Substitutions in a nanobody designed against polyvinylalcohol dehydrogenase

The target is a sequence from bacterial polyvinylalcohol dehydrogenase, possibly a single domain: MVSHHGGYIIHDGHIYGNHNNGWACLKLDSGEVMWSEKGVGKGSLCYADGMLYTFSEKGGKVGLVTATPDRFEMNGEFSVQGSAQSWAHPVVTGGRLYLRYADNLYCYDVKAH

The starting binder is a nanobody: EVQLVESGGGVVQPGGSLRLSCAASGSVSNKYIKAWYRQAPGKQRELVALIFDNGTTYSADSVKGRFTISRVNAKDTVYLQMNSLRPEDTALYYCYMFGTDDDDVYAYWGQGTLVTVSS

Backbone model:
Amino acid sequence: MVSHHGGYIIHDGHIYGNHNNGWACLKLDSGEVMWSEKGVGKGSLCYADGMLYTFSEKGGKVGLVTATPDRFEMNGEFSVQGSAQSWAHPVVTGGRLYLRYADNLYCYDVKAH
Amino acid sequence: EVQLVESGGGVVQPGGSLRLSCAASGSVSNKYIKAWYRQAPGKQRELVALIFDNGTTYSADSVKGRFTISRVNAKDTVYLQMNSLRPEDTALYYCYMFGTDDDDVYAYWGQGTLVTVSS
């Protein structure tokens, strides 16, 4: 079961969130650190279908990280530039689709269907 | 070598409040993840509250709305404000800090401070 809690995600007994200038995975009940890596840099994240969508607070980068405690595995990375660009990889949390870059936040209400 | 020292534990009646403090004996980075864990007699250790380096917090459902974790990075200190205490909060409370510096990984645990909630 996945729970979204502000700037971090709880999934399958593990916490995913920012650490240093990057991202970390901790085992919830023990405090064991499973991994800690910079990735695209710290920012916001959401979870969908086994993937963490990590949105950098700088530079408009989005990194696709596998939601697993085994290792940090980044499956792809893309940049969002300008206000008119298409959203290739939307971020979903709390039943809503978010895309954020600079001072613009684009939000779509996504209900389960 | 960093040593973590908890303080603020004690005996309190149900509904009371306590504030736990954890001080590091050496310098720890504000990039360290900091947390409180607890262990009641005969139970497994469980997370109480955690604060990431960006200040985002998480609290276990059992303490949400009653306990607040906070930090003062300039003093290498983390706090746990415990309100509306219940008998089931009776446990040994441990301070935890995790960080990385260059290629090294550091995970530190305190020895714990006892909180007893009883009438």

Both chains are numbered sequentially, without an antibody numbering scheme. The site combines a largely hydrophobic strand surface (target Y8, I10, I15 and L26), a polar loop (target H19 to N21) and a second loop (target L28 to V33). The binder's CDR2 lies near target Y8, CDR1 and CDR3 reach the polar loop, and framework Y37 and L47 meet the second loop.

All structures and effects here are computed predictions, judged at the interface, and none is measured. Each round modifies the incumbent, the best design so far, and is compared with it.

Round 1 is T57I+A107V. Binder T57 hydrogen-bonds through its backbone to target Y8, while A107 has no regular partner. Carrying both, the binder is predicted to attach more firmly, and it becomes the incumbent. I57 only grazes target Y8, V107 grazes target V33, and binder D53 loses its hydrogen bond to the backbone of target N20. These contacts do not explain the gain.

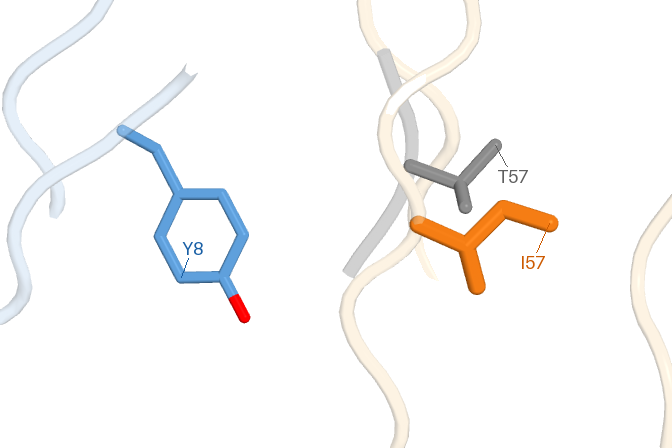
T57I beside target Y8, with the old side chain gray, the new one orange and target residues blue. Here and below, any dashes link polar atoms that lie close in one sampled model; some don't hold up in repeat predictions, and the text doesn't count them.

Round 2 is L50Y+T56R+D101S+V105F. Binder T56 rests on target Y8 and V105 on target V33, while L50 and D101 make no lasting contact. In silico, the set should lower affinity, so it is dropped. Y50 reaches target I15 and L28, and F105 adds target S36, but R56 merely brushes target H4 to G6. Binder Y58 trades target Y8 for H5, and binder D53 loses a salt bridge to target K42. These losses may outweigh the added packing.

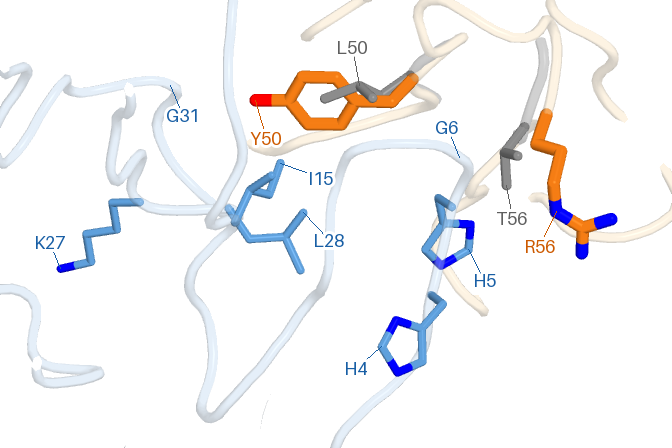
T56R and L50Y with target H4 to G6, I15 and L28, the old binder laid onto the new pose.

Round 3 is Y32H, at a CDR1 position with no consistent target contact. It is likely beneficial for predicted binding and is carried forward. H32 lies against target H19, and the pose shifts: binder I33 moves from target H19 to I15, and binder N30 meets target N20, while the target K42 salt bridge and binder T56's contact with target Y8 disappear. The smaller, polar ring may fit better beside this loop.

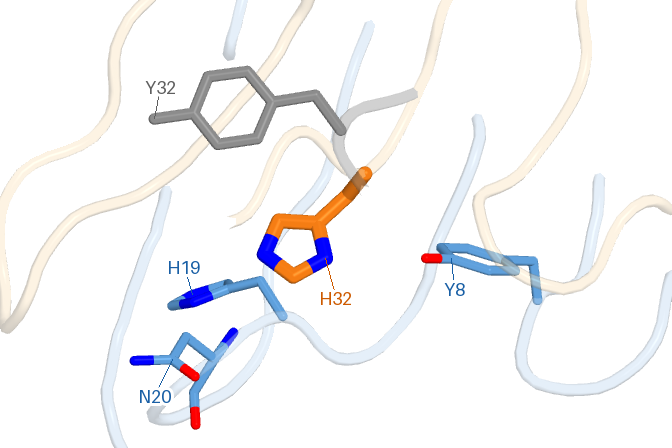
Y32H with target Y8, H19 and N20, the old binder laid onto the new pose.

Round 4 is K34M+T100S. Binder K34 has no steady partner, while T100 touches target H19 and hydrogen-bonds to the backbone of target N20. With this pair, the binder is expected to hold more firmly, and both are kept. M34 also stays off the target, and S100 retains the hydrogen bond. Binder V105 now meets target H19, and new hydrogen bonds join binder D102 to target N20 and binder N54 to the backbone of target G6. Losing threonine's methyl group may let CDR3 settle, though M34 could contribute indirectly.

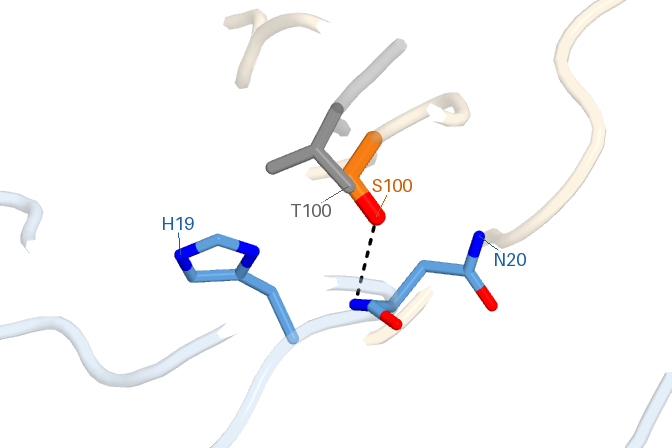
T100S beside target H19 and N20.

Round 5 is Y96A+S100G+D101N+V107I. Binder Y96 sits against target G31 and hydrogen-bonds to its backbone, and S100 bonds to the backbone of target N20. D101 skims target N20, and V107 skims target G31 and V33. Computed affinity should fall sharply, and the set is discarded. No reliable pose emerges, so new contacts cannot be read. Removing the hydroxyls at 96 and 100 is a plausible cause.

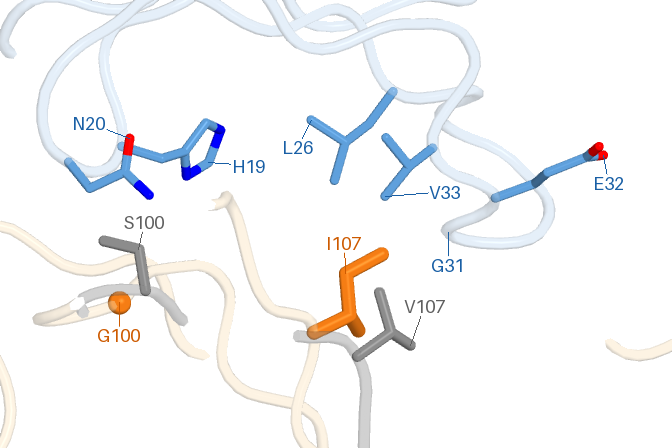
V107I and S100G near target H19, N20, G31 and V33.

Round 6 is D102G. Binder D102 hydrogen-bonds to target N20 and, through its backbone, to target N21. The substitution is likely about neutral for predicted binding, and the incumbent stays. G102 reaches both asparagines through its backbone, and binder D103 gains a hydrogen bond to target N21. These bonds apparently make up for the missing carboxylate.

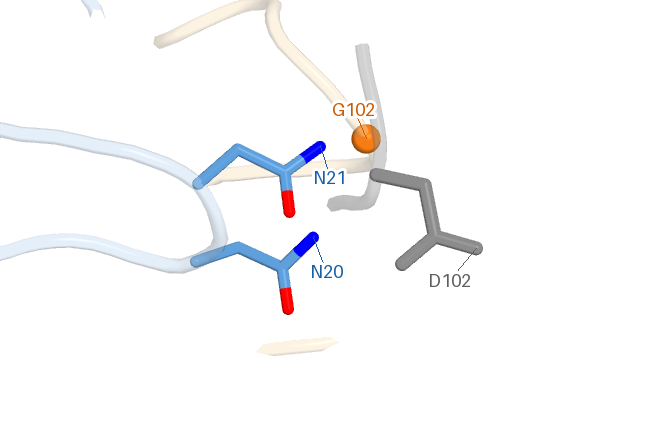
D102G beside target N20 and N21.

Round 7 is F52L, at a residue lying on target Y8 and I15. Carrying it, the binder is predicted to attach less firmly, so F52 remains. Leucine touches the same residues, so the list of partners does not explain the loss. A broad, flat ring probably covers this patch better than a branched chain.

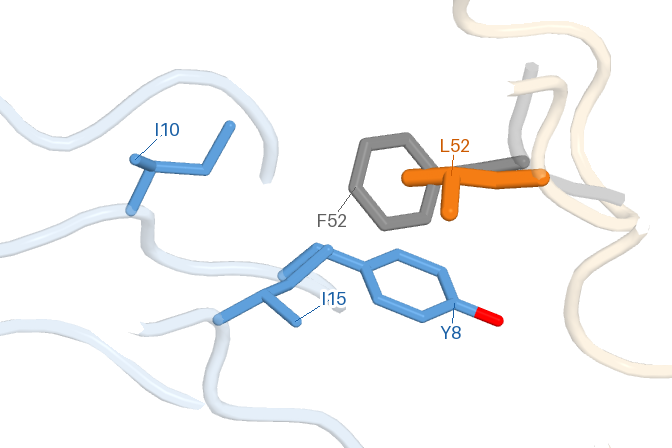
F52L among target Y8, I10 and I15.

Round 8 is N30Q+D53Y+Y96R+F98I. Binder N30, D53 and Y96 hydrogen-bond to target N20, Y8 and the G31 backbone, respectively, and F98 covers target L26 and V33. In silico, the set should greatly lower affinity, and it is rejected. The variant has no trustworthy pose. Polar and hydrophobic contacts are disturbed together, so no single substitution can be blamed.

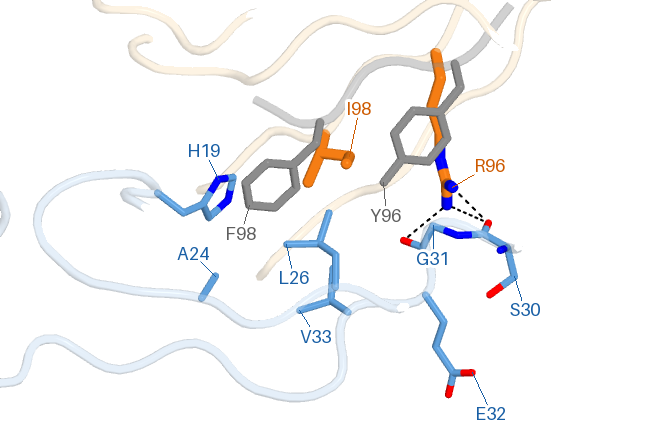
Y96R and F98I near target L26, G31 and V33.

Round 9 is H32N+L50F+D53T+Y58L. Binder H32 rests on target H19, L50 grazes target I15 and L28, D53 hydrogen-bonds to target Y8, and Y58 spans target I10 and L28. The set is likely very detrimental to modelled binding and is set aside. N32 leaves target H19, T53 loses the hydrogen bond, and L58 keeps only target I10. Closer packing by F50 on target I15 and L28, and by binder F98 on target H19, seemingly cannot compensate.

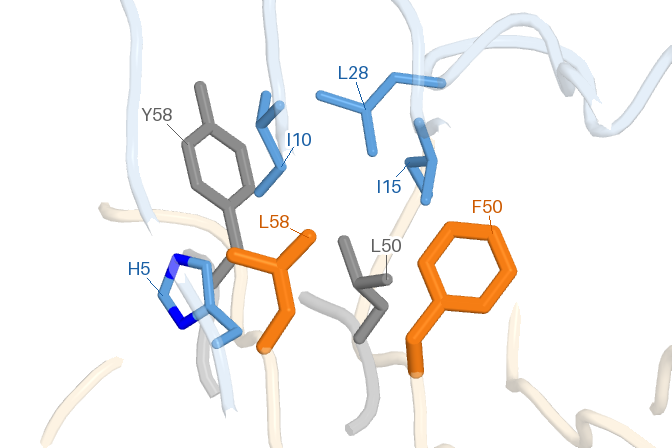
Y58L and L50F with target H5, I10, I15 and L28.

Round 10 is H32L+D53F+Y58W+F98M. The original residues meet target H19 (from 32), Y8 (from 53), I10 and L28 (from 58), and L26 and V33 (from 98). This binder is expected to hold far less firmly and is not kept. L32 still touches target H19, and F53 replaces the target Y8 hydrogen bond with packing. However, W58 misses target L28, and M98 only brushes target V33. Binder I33 and D102 also lose contacts. Hydrophobicity without the matching shape appears insufficient.

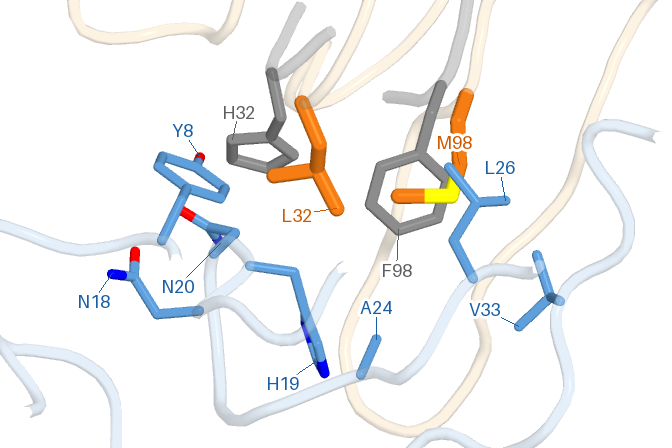
H32L and F98M with target H19, L26 and V33.

Round 11 is S29R+F52A+F98I+D101F. Binder S29 has no regular partner and D101 skims target N20, while F52 covers target Y8 and I15, and F98 covers target L26 and V33. Computed affinity should drop steeply, so the incumbent stands. No dependable pose is found. Losing both rings from the strand surface is a likely cause, although neither loss is isolated here.

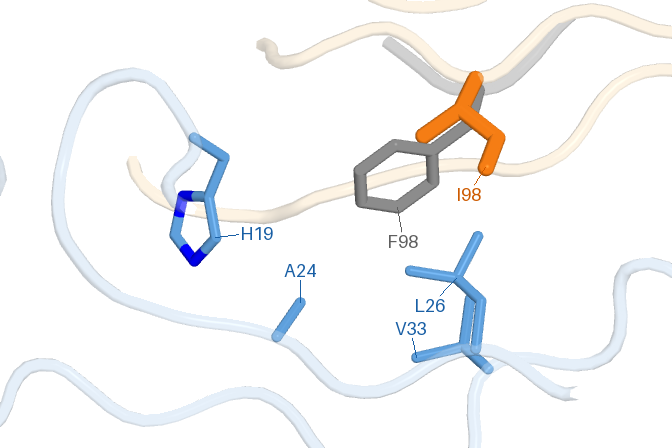
F98I with target H19, A24, L26 and V33, the variant laid onto the earlier design's pose.

Round 12 is L50M+S100N+D101T+V107N. Binder S100 bonds to the backbone of target N20, and the others lightly touch target I15 and L28 (from 50), N20 (from 101), and G31 and V33 (from 107). The set is likely detrimental to predicted binding and is dropped. M50 packs more closely, N100 meets target H19 and bonds to target N20, and N107 bonds to the backbone of target G31, while T101 loses contact. Binder H32 leaves target H19, and binder D53 and N54 lose their hydrogen bonds. The new contacts may come at the expense of established ones.

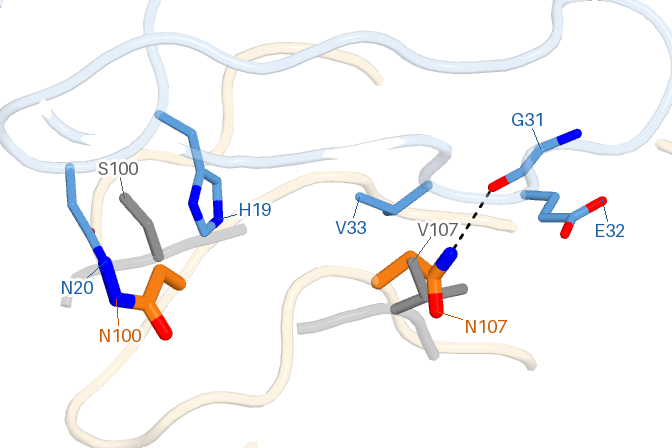
S100N and V107N with target H19, N20, G31 and V33.

Round 13 is D53E, at the aspartate that hydrogen-bonds to target Y8. Carrying it, the binder is predicted to attach about as firmly, and D53 stays. E53 only brushes target Y8, which suggests that this hydrogen bond is dispensable, at least while the charge is preserved.

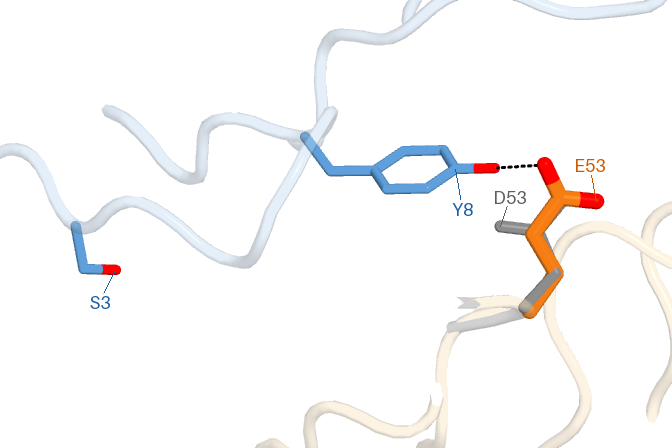
D53E near target S3 and Y8.

Round 14 is F52H+D53L. Binder F52 lies on target Y8 and I15, and D53 bonds to target Y8. In silico, the pair should lower affinity severely, and it is discarded. H52 keeps target Y8 but loses I15, L53 has no lasting contact, and binder D102 loses its bond to target N20. A smaller, polar ring probably suits this patch poorly, though removing the charge at 53 may also matter.

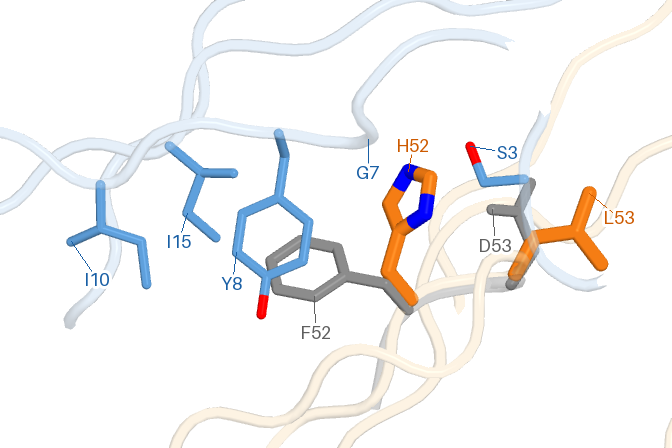
F52H and D53L with target Y8, I10 and I15.

Round 15 is S100F, at the serine bonded to the backbone of target N20. It is likely very detrimental to predicted binding, so S100 remains. F100 lies on target H19 but cannot supply the hydrogen bond. Binder H32 loses target H19, binder I33 loses target I15, and binder N54 loses its bond to target G6. The bulky ring seems to displace H32 and unsettle the wider interface.

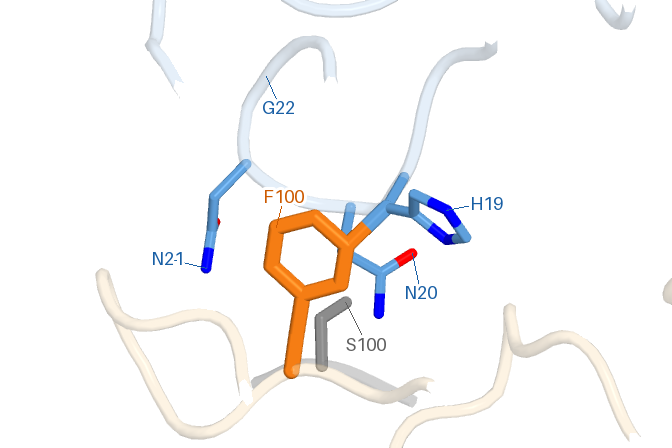
S100F beside target H19 to G22.

Round 16 is K31V+G99S+D101R+D102G. Binder K31 and G99 have no steady partners, D101 skims target N20, and D102 bonds to target N20 and N21. With this set, the binder is expected to attach more firmly, and it becomes the incumbent. V31 and S99 stay off the target, and R101 only grazes target N20. G102 bonds to both asparagines through its backbone, binder D103 bonds to target N21, and binder S100 now packs against target N20. Since D102G alone is about neutral, the gain presumably needs at least one other substitution, perhaps through CDR3 shape or charge.

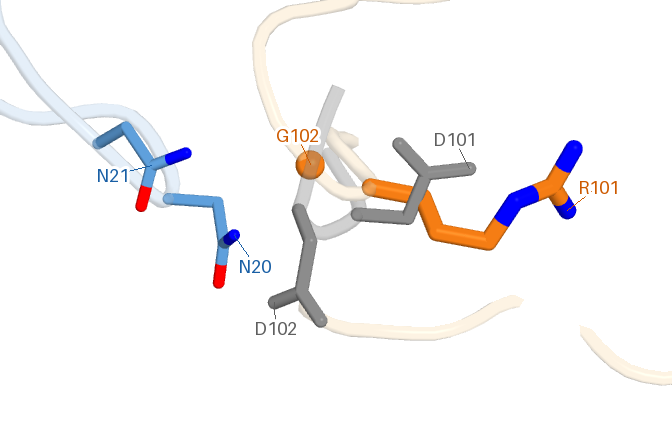
D102G and D101R beside target N20 and N21.

The best design overall carries K31V+Y32H+K34M+T57I+G99S+T100S+D101R+D102G+A107V. It has a confidently modelled interface and is predicted to bind far better than the start: EVQLVESGGGVVQPGGSLRLSCAASGSVSNVHIMAWYRQAPGKQRELVALIFDNGTIYSADSVKGRFTISRVNAKDTVYLQMNSLRPEDTALYYCYMFSSRGDDVYVYWGQGTLVTVSS

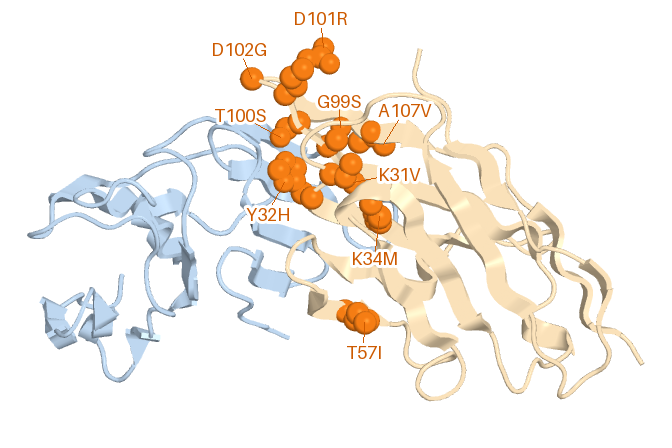
The final complex, with the target pale blue, the binder pale orange and side chains that differ from the start as orange spheres.

For this target, the predictions favor aromatic side chains over the hydrophobic surface: binder F52 on target Y8, I10 and I15, Y58 on target I10 and L28, and F98 on target A24, L26 and V33. They also favor keeping binder Y96, whose hydroxyl reaches the backbone of target G31. Among these, only F52 is tested alone. Framework Y37 and L47 meet the same loop as Y96 but are never varied.

At the polar loop, the predictions favor histidine at binder 32 against target H19, a small hydroxyl side chain at 100 for the backbone of target N20, and hydrogen bonds from 102 and 103 to target N20 and N21. Glycine suffices at 102, and either acid serves at 53. They argue against bulk at 100 and against replacing the central aromatic rings. Enlarging 50 adds contacts but appears only in sets predicted to bind less well, so extra packing should be weighed against what it displaces.